# Edits at the edge: trials of a minibinder against a Bacteroides DUF1573 domain-containing protein

The target is a DUF1573 domain-containing protein from Bacteroides, and the sequence used here may be only one domain of it.

Target sequence: MISENLIDLGEFFLTIPQHCTFTLKNVGDDLLVIDDVITSCGCTSVVYSREPVQPGKSLDLAVTYKADHPEHFNKTITVYCNVPDSPLQLKITGDAQ

The site combines strands and loops. One strand, from H19 to N26, offers a backbone edge with which another strand can pair. Around it lie greasy residues, among them I7, F13, L24, V27, L32, V83, L88 and L90, and the loop at D29 and D30 adds negative charge.

The binder is a minibinder of 88 residues.

Starting sequence: QQQKQIEIEKEIIEIEIEGVIITMTLTAVEIEGLNRNGKRLRLIIYQASFTFRPKNGSASARKLLRLQKIYQKKMKKLLKRFIKKLKQ

The two are predicted to dock like this:
Amino acid sequence: MISENLIDLGEFFLTIPQHCTFTLKNVGDDLLVIDDVITSCGCTSVVYSREPVQPGKSLDLAVTYKADHPEHFNKTITVYCNVPDSPLQLKITGDAQ
Amino acid sequence: QQQKQIEIEKEIIEIEIEGVIITMTLTAVEIEGLNRNGKRLRLIIYQASFTFRPKNGSASARKLLRLQKIYQKKMKKLLKRFIKKLKQ
């Protein structure tokens, strides 16, 4: 059982922005409404549509990560939506060189 | 209270272009839980990324950026195919 949604970007040169995508498919019976998407730092940006997601439809979270310094990183993207217990937490990790 | 997260599929595809090894990773994770109204929240989160590694230790940043732009467009097509494959 996987406890988190994690993309490993691997090793990369810090001068090169990295891109990945999380696609959220609504396979339930209710509308999925995204209230906000918060990143843990300015090094991570996310582009997404705020339109409600109907059952059977999907939402793309297009993520760009730009490191300013060599580092091993673990960054959290927090998606506030109509989930009452907690927001969704998406994570990216990697080694900027 | 806690959501269950289960990886239901993963694909890793590796190719070499212009001396750069390009690795594409595709995963699908299912999240299931209950909202406050007692109705089921069910999402599948599809994750797609490309990594670029020079085969012989170095490549110009200009080459890597160019390949990255090309494969970003390919990523959407490949992700769509991956999502369709998991309809089963």

Its strand 3 lies along the target's edge strand, while its helix 1 reaches F13, I16, P17 and H19. Nothing here was tested at the bench: structures and outcomes alike are computed by a model. The running best design is called the template, and mutations are carried forward only when they produce a new template.

## Trial 1: L to M at position 41, Q to A at position 68

Problem: In strand 3, the binder's L41 rests against the target's V83. In helix 1, the side chain of Q68 hydrogen-bonds to the backbone of P17 and lies on H19. What happens with M at 41 and A at 68?

Solution: The pair is predicted to be tolerated, with binding about level, and the template stays. M41 now sits against D30 and P84, while A68 has no lasting contact. Methionine is flexible and still greasy, which may be why it can replace leucine.

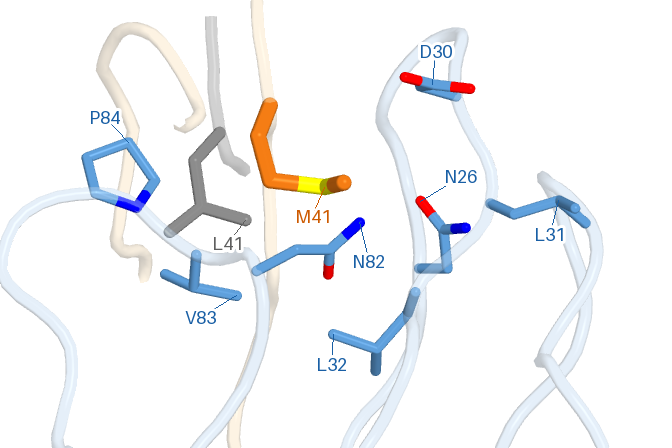
Close-up of L to M at position 41, old side chain gray and new one orange, with target residues including D30, V83 and P84 in blue. Here and below, any dashes link polar atoms that lie close in one sampled model; the text follows the consensus of the predictions, so the two can differ.

## Trial 2: L to A at position 43, S to D at position 49

Problem: Both residues are in strand 3. L43 covers the target's L32, and S49 touches C20. Can the first shrink while the second gains a negative charge?

Solution: Predicted binding is far weaker, so the template is kept. The model finds no reliable placement for either new residue. Alanine offers much less greasy surface than leucine, a likely cost beside L32, but the trial cannot separate the two mutations.

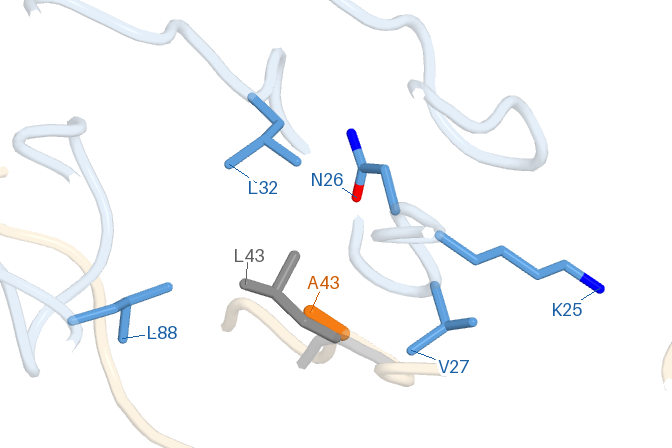
Close-up of L to A at position 43, with target residues including V27, L32 and L88.

## Trial 3: Q to N at position 1, R to K at position 36, Y to F at position 46

Problem: Q1, in a loop, only grazes the target's D85, and R36, in another loop, has no steady contact. Y46, in strand 3, pairs backbone to backbone with T23 and lies against T23 and K25. Does the tyrosine need its hydroxyl?

Solution: The three together are predicted to be tolerated; the template does not change. F46 keeps every listed contact of Y46, while N1 and K36 hold nothing steadily. Elsewhere, I31 gains L88, R40 pairs with D29 and L41 reaches D30. The aromatic ring probably matters more here than the hydroxyl.

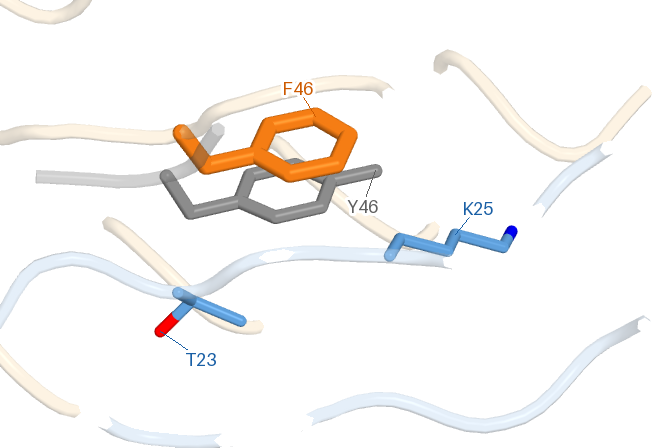
Close-up of Y to F at position 46, with target residues T23 and K25.

## Trial 4: R to K at position 42, S to A at position 49

Problem: R42 pairs through its backbone with the target's V27 and G28 and also lies against both. S49 touches C20. How much do these two strand 3 side chains matter?

Solution: Binding is predicted to hold about steady, so these mutations are tolerated but not adopted. K42 keeps the backbone pairing and its contact with V27, and A49 just brushes I7. The pairing survives the change of side chain, which may explain the small effect.

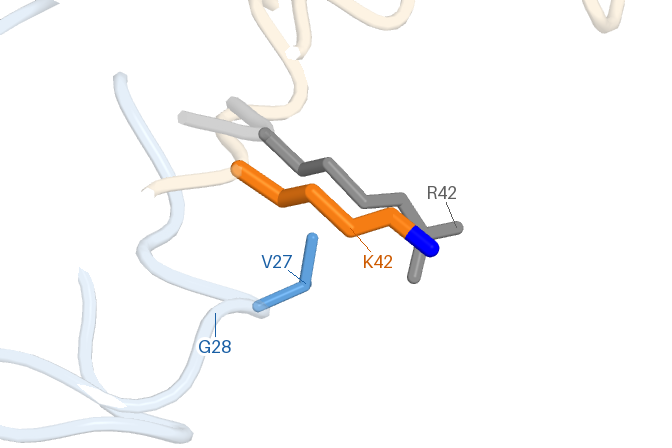
Close-up of R to K at position 42, with target residues V27 and G28.

## Trial 5: I to Y at position 44, A to L at position 59

Problem: I44, in strand 3, pairs with the backbone of the target's K25 and lies on V27. A59, in a loop, makes slight contact with F13. Is there room for two larger side chains?

Solution: The pair is predicted to be damaging, and the template remains. Neither new residue is placed with confidence. Tyrosine is bulkier and more polar than isoleucine, so it may suit the space beside V27 poorly, though A59L could share the blame.

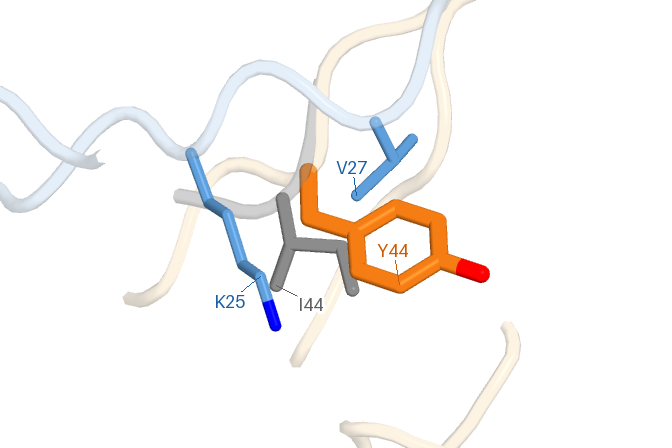
Close-up of I to Y at position 44, with target residues K25 and V27.

## Trial 6: Q to K at position 5, A to K at position 48

Problem: Q5, in strand 1, pairs through its backbone with the target's I2. A48, in strand 3, does the same with T21. What if both become lysine?

Solution: Predicted binding is weaker, and the template stands. The model commits to no placement for either lysine. At 48, a long charged chain replaces a very small one, which may disturb the close strand pairing; the share owed to Q5K is unknown.

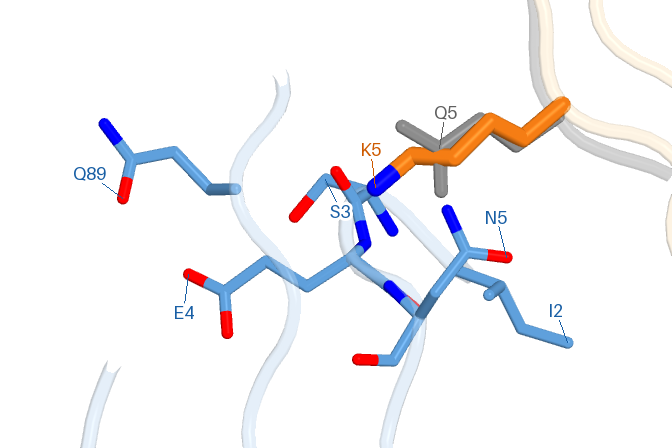
Close-up of Q to K at position 5, with target residues including I2, S3 and N5.

## Trial 7: Q to S at position 47, A to E at position 61

Problem: Q47, in strand 3, lies against the target's I7 and F22. A61, in helix 1, only skims T15 and I16. Does a shorter residue at 47 with a longer, acidic one at 61 help?

Solution: The pair is predicted to be advantageous, and the design carrying both becomes the template. S47 still meets I7 and F22, while E61 hydrogen-bonds to T15 and rests on I16. Elsewhere, R40 pairs with D29, and I45 reaches N5 and L90. Glutamate can form a hydrogen bond that alanine's side chain cannot, a plausible part of the gain, but the two mutations were not separated.

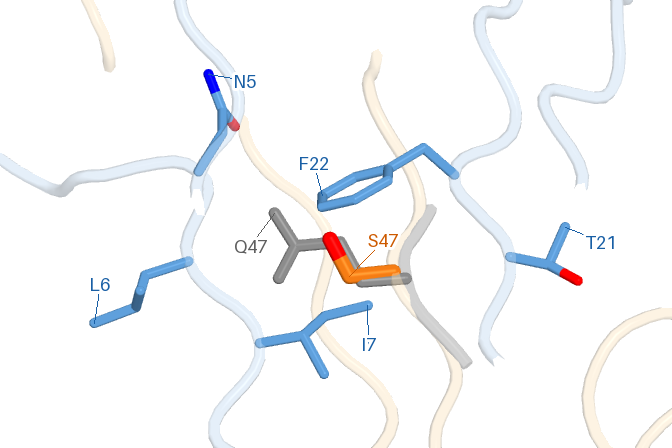
Close-up of Q to S at position 47, with target residues including I7, T21 and F22.

## Trial 8: Q to E at position 5, Q to K at position 68

Problem: In the new template, Q5 pairs through its backbone with the target's S3 and hydrogen-bonds to N5. The side chain of Q68 bonds to the backbone of P17. Can charged residues take over?

Solution: They are predicted to be damaging as a pair, and the template is retained. E5 has only a faint touch on M1, K68 bonds to Q18 instead, and I45 loses N5. Charge may be unwelcome at 5, since K5 also belonged to a weaker pair, but neither trial isolates it.

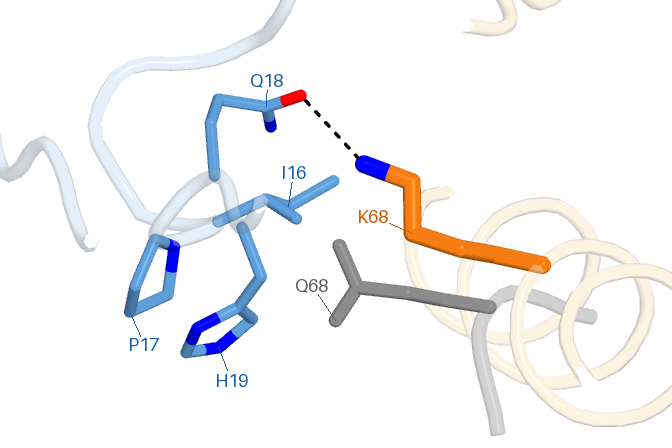
Close-up of Q to K at position 68, with target residues I16, P17, Q18 and H19.

## Trial 9: E to K at position 32, R to W at position 40

Problem: E32, in strand 2, grazes the target's D85. R40, in strand 3, pairs backbone to backbone with D29. Does it matter which side chains they carry?

Solution: Apparently little: both mutations together are predicted to be tolerated, and the template is unchanged. K32 has no steady contact, W40 keeps the pairing with D29, and R42 now also lies on G28. A backbone bond need not depend on the side chain, which fits the result.

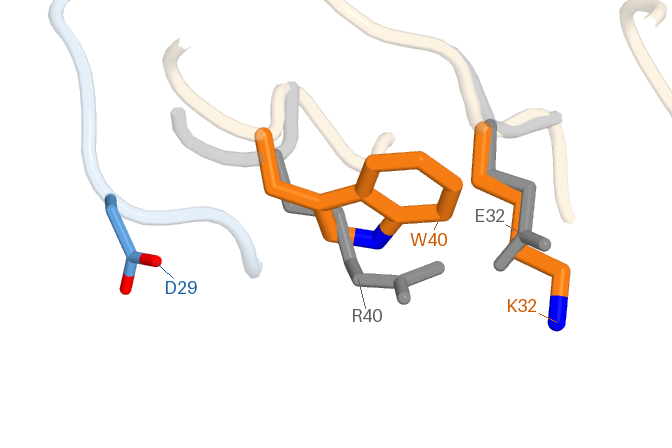
Close-up of R to W at position 40 and E to K at position 32, with target residue D29.

## Trial 10: I to R at position 31, I to M at position 45, Q to L at position 68

Problem: I31, in strand 2, lightly touches the target's N5 and L88. I45, in strand 3, is held among N5, L24 and L90. Q68 bonds to the backbone of P17. Can all three change at once?

Solution: This trio is predicted to be strongly damaging, so the template stays. None of the new residues has a trustworthy placement. Arginine puts charge near greasy L88, a likely problem, but the three effects cannot be told apart.

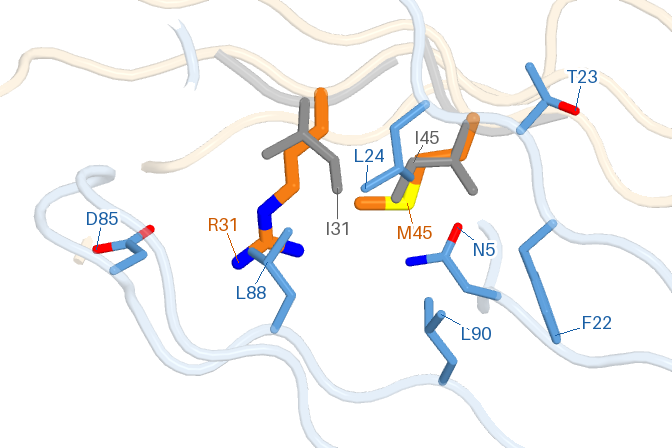
Close-up of I to M at position 45 and I to R at position 31, with target residues including N5, L24, L88 and L90.

## Trial 11: Q to N at position 5, L to M at position 41, L to I at position 43

Problem: Q5 pairs with the target's S3 and bonds to N5. L41 lies on N82 and V83, and L43 on L32 and V83. Will close relatives do the same work?

Solution: Nearly so: the set is predicted to be tolerated, without replacing the template. N5 of the binder lies against the target's I2, M41 keeps V83, and I43 keeps L32. P54 gains F13 and Q68 gains H19. The replacements at 41 and 43 stay greasy and fairly large, which probably preserves most of the fit.

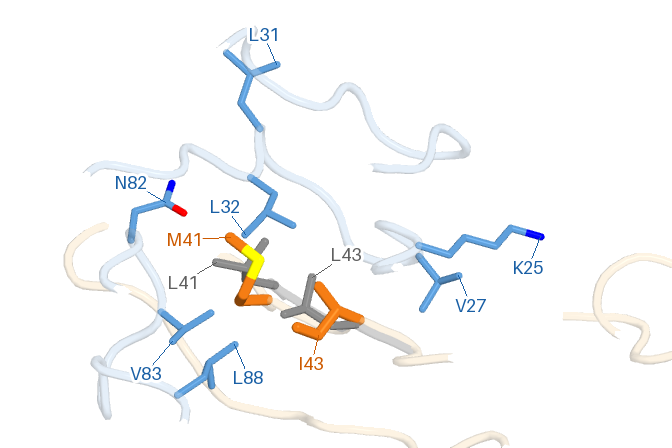
Close-up of L to I at position 43 and L to M at position 41, with target residues including L32, N82 and V83.

## Trial 12: Q to L at position 5, R to M at position 40

Problem: Q5 again offers its backbone pairing with the target's S3 and its bond to N5, and R40 pairs with D29. What if both side chains become greasy?

Solution: The change is predicted to be tolerated, and the template carries on as before. L5 barely meets I2, and M40 only brushes G28 and D29. M75 gains C20, while L41 loses N82. The listed bonds at 5 and 40 therefore seem dispensable, at least in this combination.

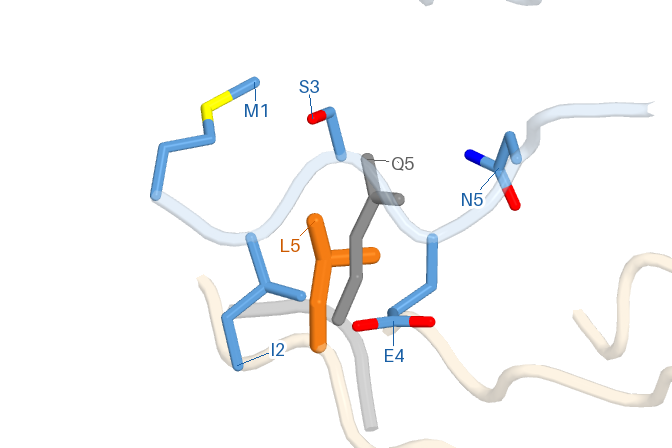
Close-up of Q to L at position 5, with target residues including I2, S3 and N5.

## Trial 13: Y to K at position 46, Q to M at position 68

Problem: Y46 pairs with the target's T23 and lies on T23 and K25. Q68 holds the backbone of P17. Can lysine replace the ring while methionine replaces the amide?

Solution: Predicted binding is weaker, and the template is not replaced. K46 keeps T23 but loses its contact with K25; M68 rests on I16 without the bond to P17. Two like charges, K46 and the target's K25, may repel each other, though Q68M may contribute too.

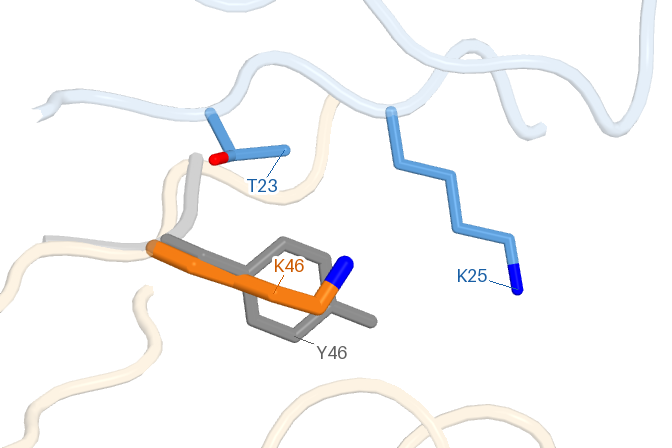
Close-up of Y to K at position 46, with target residues T23 and K25.

## Trial 14: Y to F at position 46, Q to R at position 72

Problem: Y46 holds T23 and K25 as before, and Q72, in helix 1, makes slight contact with the target's H19. What do a plain ring and a longer, charged chain bring?

Solution: No clear change: the pair is predicted to be tolerated, and the template stays. F46 repeats all of Y46's contacts, and R72 lies more fully on H19. Once more, the hydroxyl at 46 looks unnecessary.

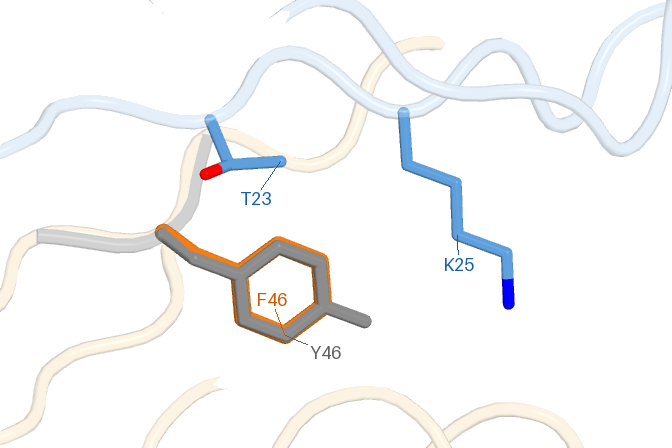
Close-up of Y to F at position 46, with target residues T23 and K25.

## Trial 15: I to R at position 6, Y to F at position 46

Problem: I6, in strand 1, just touches the target's M1. Y46 again pairs with T23 and covers T23 and K25. What does arginine at 6 do alongside phenylalanine at 46?

Solution: The combination is predicted to be advantageous and becomes the template. Yet R6 has no steady contact, and F46 keeps the old ones. K39 loses D30, R40 loses its pairing with D29, and L43 loses V83. The contacts do not explain the gain, and it cannot be assigned to either mutation.

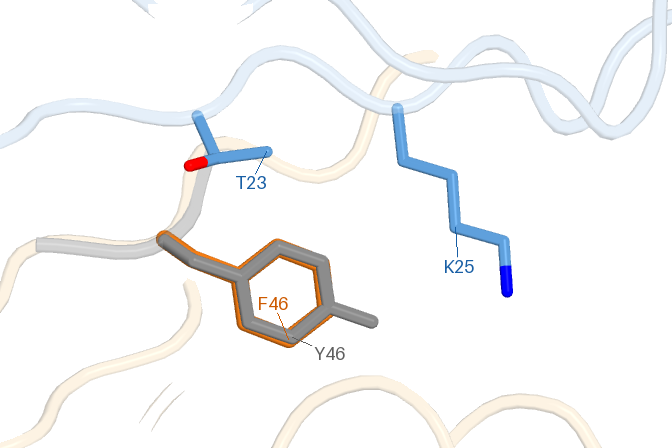
Close-up of Y to F at position 46, with target residues T23 and K25.

## Trial 16: I to Q at position 44, A to T at position 48, I to Q at position 83

Problem: I44 pairs with the target's K25 and lies on V27, A48 pairs with T21, and I83, in helix 1, rests on T23. Can these three positions become more polar?

Solution: The trio is predicted to be damaging, and the template is kept. Q44 retains its contacts, and T48 adds a side-chain bond to the backbone of T21, but Q83 only skims T23 and K25. L43 shifts from L32 to L24 and K25, R36 loses its salt bridge with D35, and Q72 loses H19. Polar glutamine may be a poor substitute for isoleucine at 44, 83 or both.

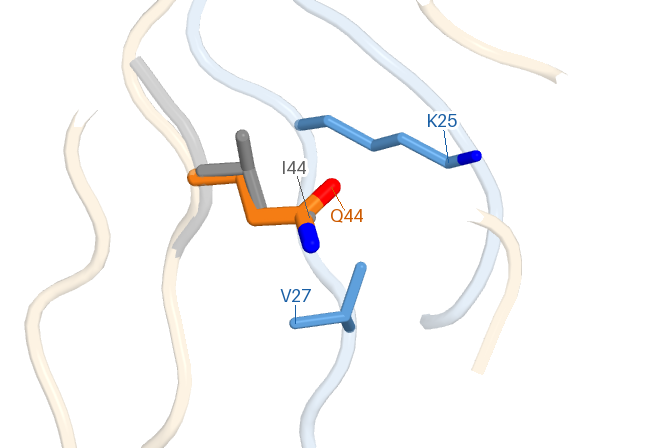
Close-up of I to Q at position 44, with target residues K25 and V27.

## Trial 17: R to Q at position 42, Q to G at position 68

Problem: R42 pairs with the target's V27 and G28 and lies on V27. Q68 bonds to the backbone of P17. Can the binder lose a charge at one and a whole side chain at the other?

Solution: Predicted binding is weaker, so the template remains. Q42 keeps all its listed contacts, G68 has none, and R36 loses D35 and N82. Losing the P17 bond is an obvious suspect, but A68 lost it too in a tolerated pair, so the contacts do not settle the cause.

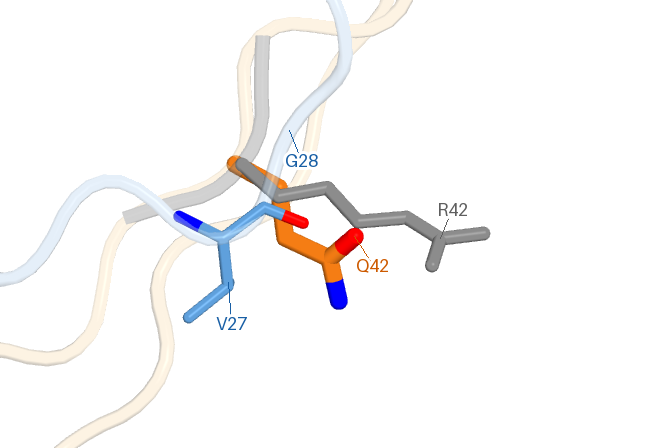
Close-up of R to Q at position 42, with target residues V27 and G28.

## Trial 18: E to T at position 7, L to I at position 43

Problem: E7, in strand 1, slightly touches the target's E4, and L43 lies on L32. What follows from removing a charge at 7 and reshaping the greasy residue at 43?

Solution: The pair is predicted to be tolerated, with the template unchanged. T7 forms hydrogen bonds with E4, one of them through its own backbone, and I43 covers L24 and L32. K39 gains D30 and R40 pairs with D29, while R36 loses D35 and N82. Isoleucine matches leucine in size and greasiness, which fits the small effect.

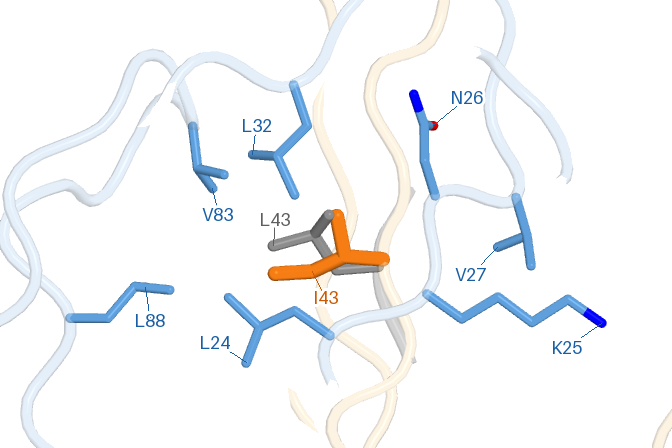
Close-up of L to I at position 43, with target residues including L24, L32 and V83.

## Trial 19: I to V at position 8, R to E at position 42, F to A at position 50

Problem: I8, in strand 1, and F50, in strand 3, have no steady contact with the target. R42 pairs with V27 and G28 and lies on V27. What if its charge is reversed while the other two shrink?

Solution: The trio is predicted to be advantageous and becomes the template. E42 keeps R42's contacts, and V8 and A50 still have none. K39 gains D30 and R40 pairs with D29, while R36 loses D35 and N82. These shifts do not clearly explain the gain, which belongs to the set.

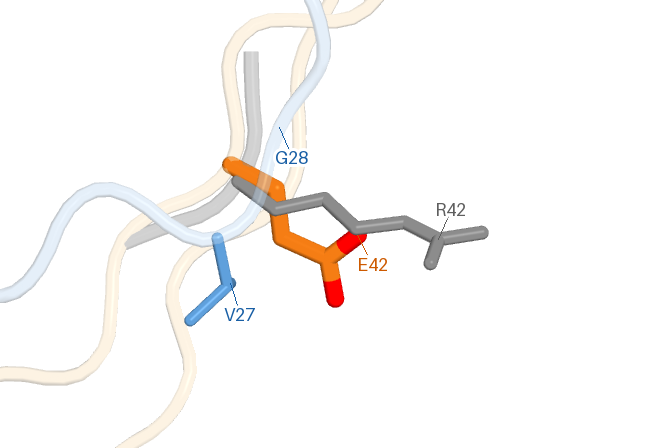
Close-up of R to E at position 42, with target residues V27 and G28.

## The design that emerges

The last template is the overall best, with predicted binding far stronger than the start. It carries R6, V8, E42, F46, S47, A50 and E61.

Final sequence: QQQKQREVEKEIIEIEIEGVIITMTLTAVEIEGLNRNGKRLELIIFSASATFRPKNGSASERKLLRLQKIYQKKMKKLLKRFIKKLKQ

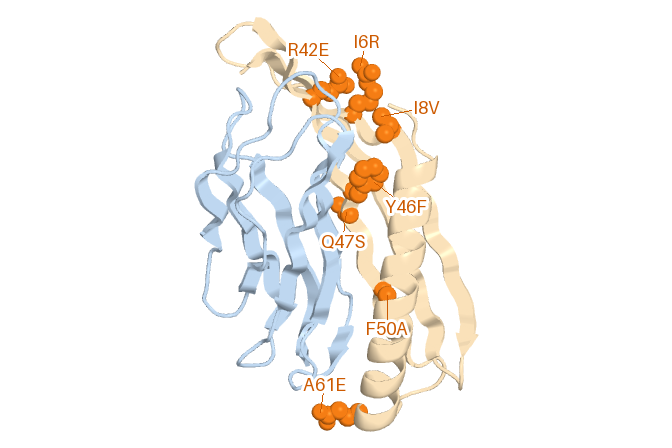
The whole final complex, target pale blue and binder pale orange, with side chains that differ from the start shown as orange spheres.

## What this target wants from a binder

The predictions favor a strand laid along the target's edge, with binder positions 42, 44, 46 and 48 pairing with the backbone from T21 to G28. Positions 41 and 43 want greasy side chains of fair size against L32 and V83: methionine at 41 and isoleucine at 43 are tolerated, while alanine at 43 appears in a strongly damaging pair. Isoleucine remains the safest choice at 44 and 45, facing V27 and the L24 and L90 pocket, as every replacement tried there came in a weaker set.

Position 46 suits an aromatic ring over T23 and K25, with or without a hydroxyl; lysine is a risk. Position 47 accepts a small serine, and 48 is best left as alanine. On the helix, glutamate at 61 can bond to T15, and a greasy residue at 83 seems the better match for T23. Glutamine at 68 is a sensible default: alanine is tolerated, but lysine, leucine, methionine and glycine all appear in weaker sets.

Some positions are forgiving. Position 40 accepts tryptophan or methionine, and 5 accepts asparagine or leucine, though its charged versions fall in weaker pairs. Position 42 stays open: lysine is tolerated, glutamate belongs to an advantageous set and glutamine to a damaging one. Because the mutations arrived together, these are leanings to test one at a time, not rules.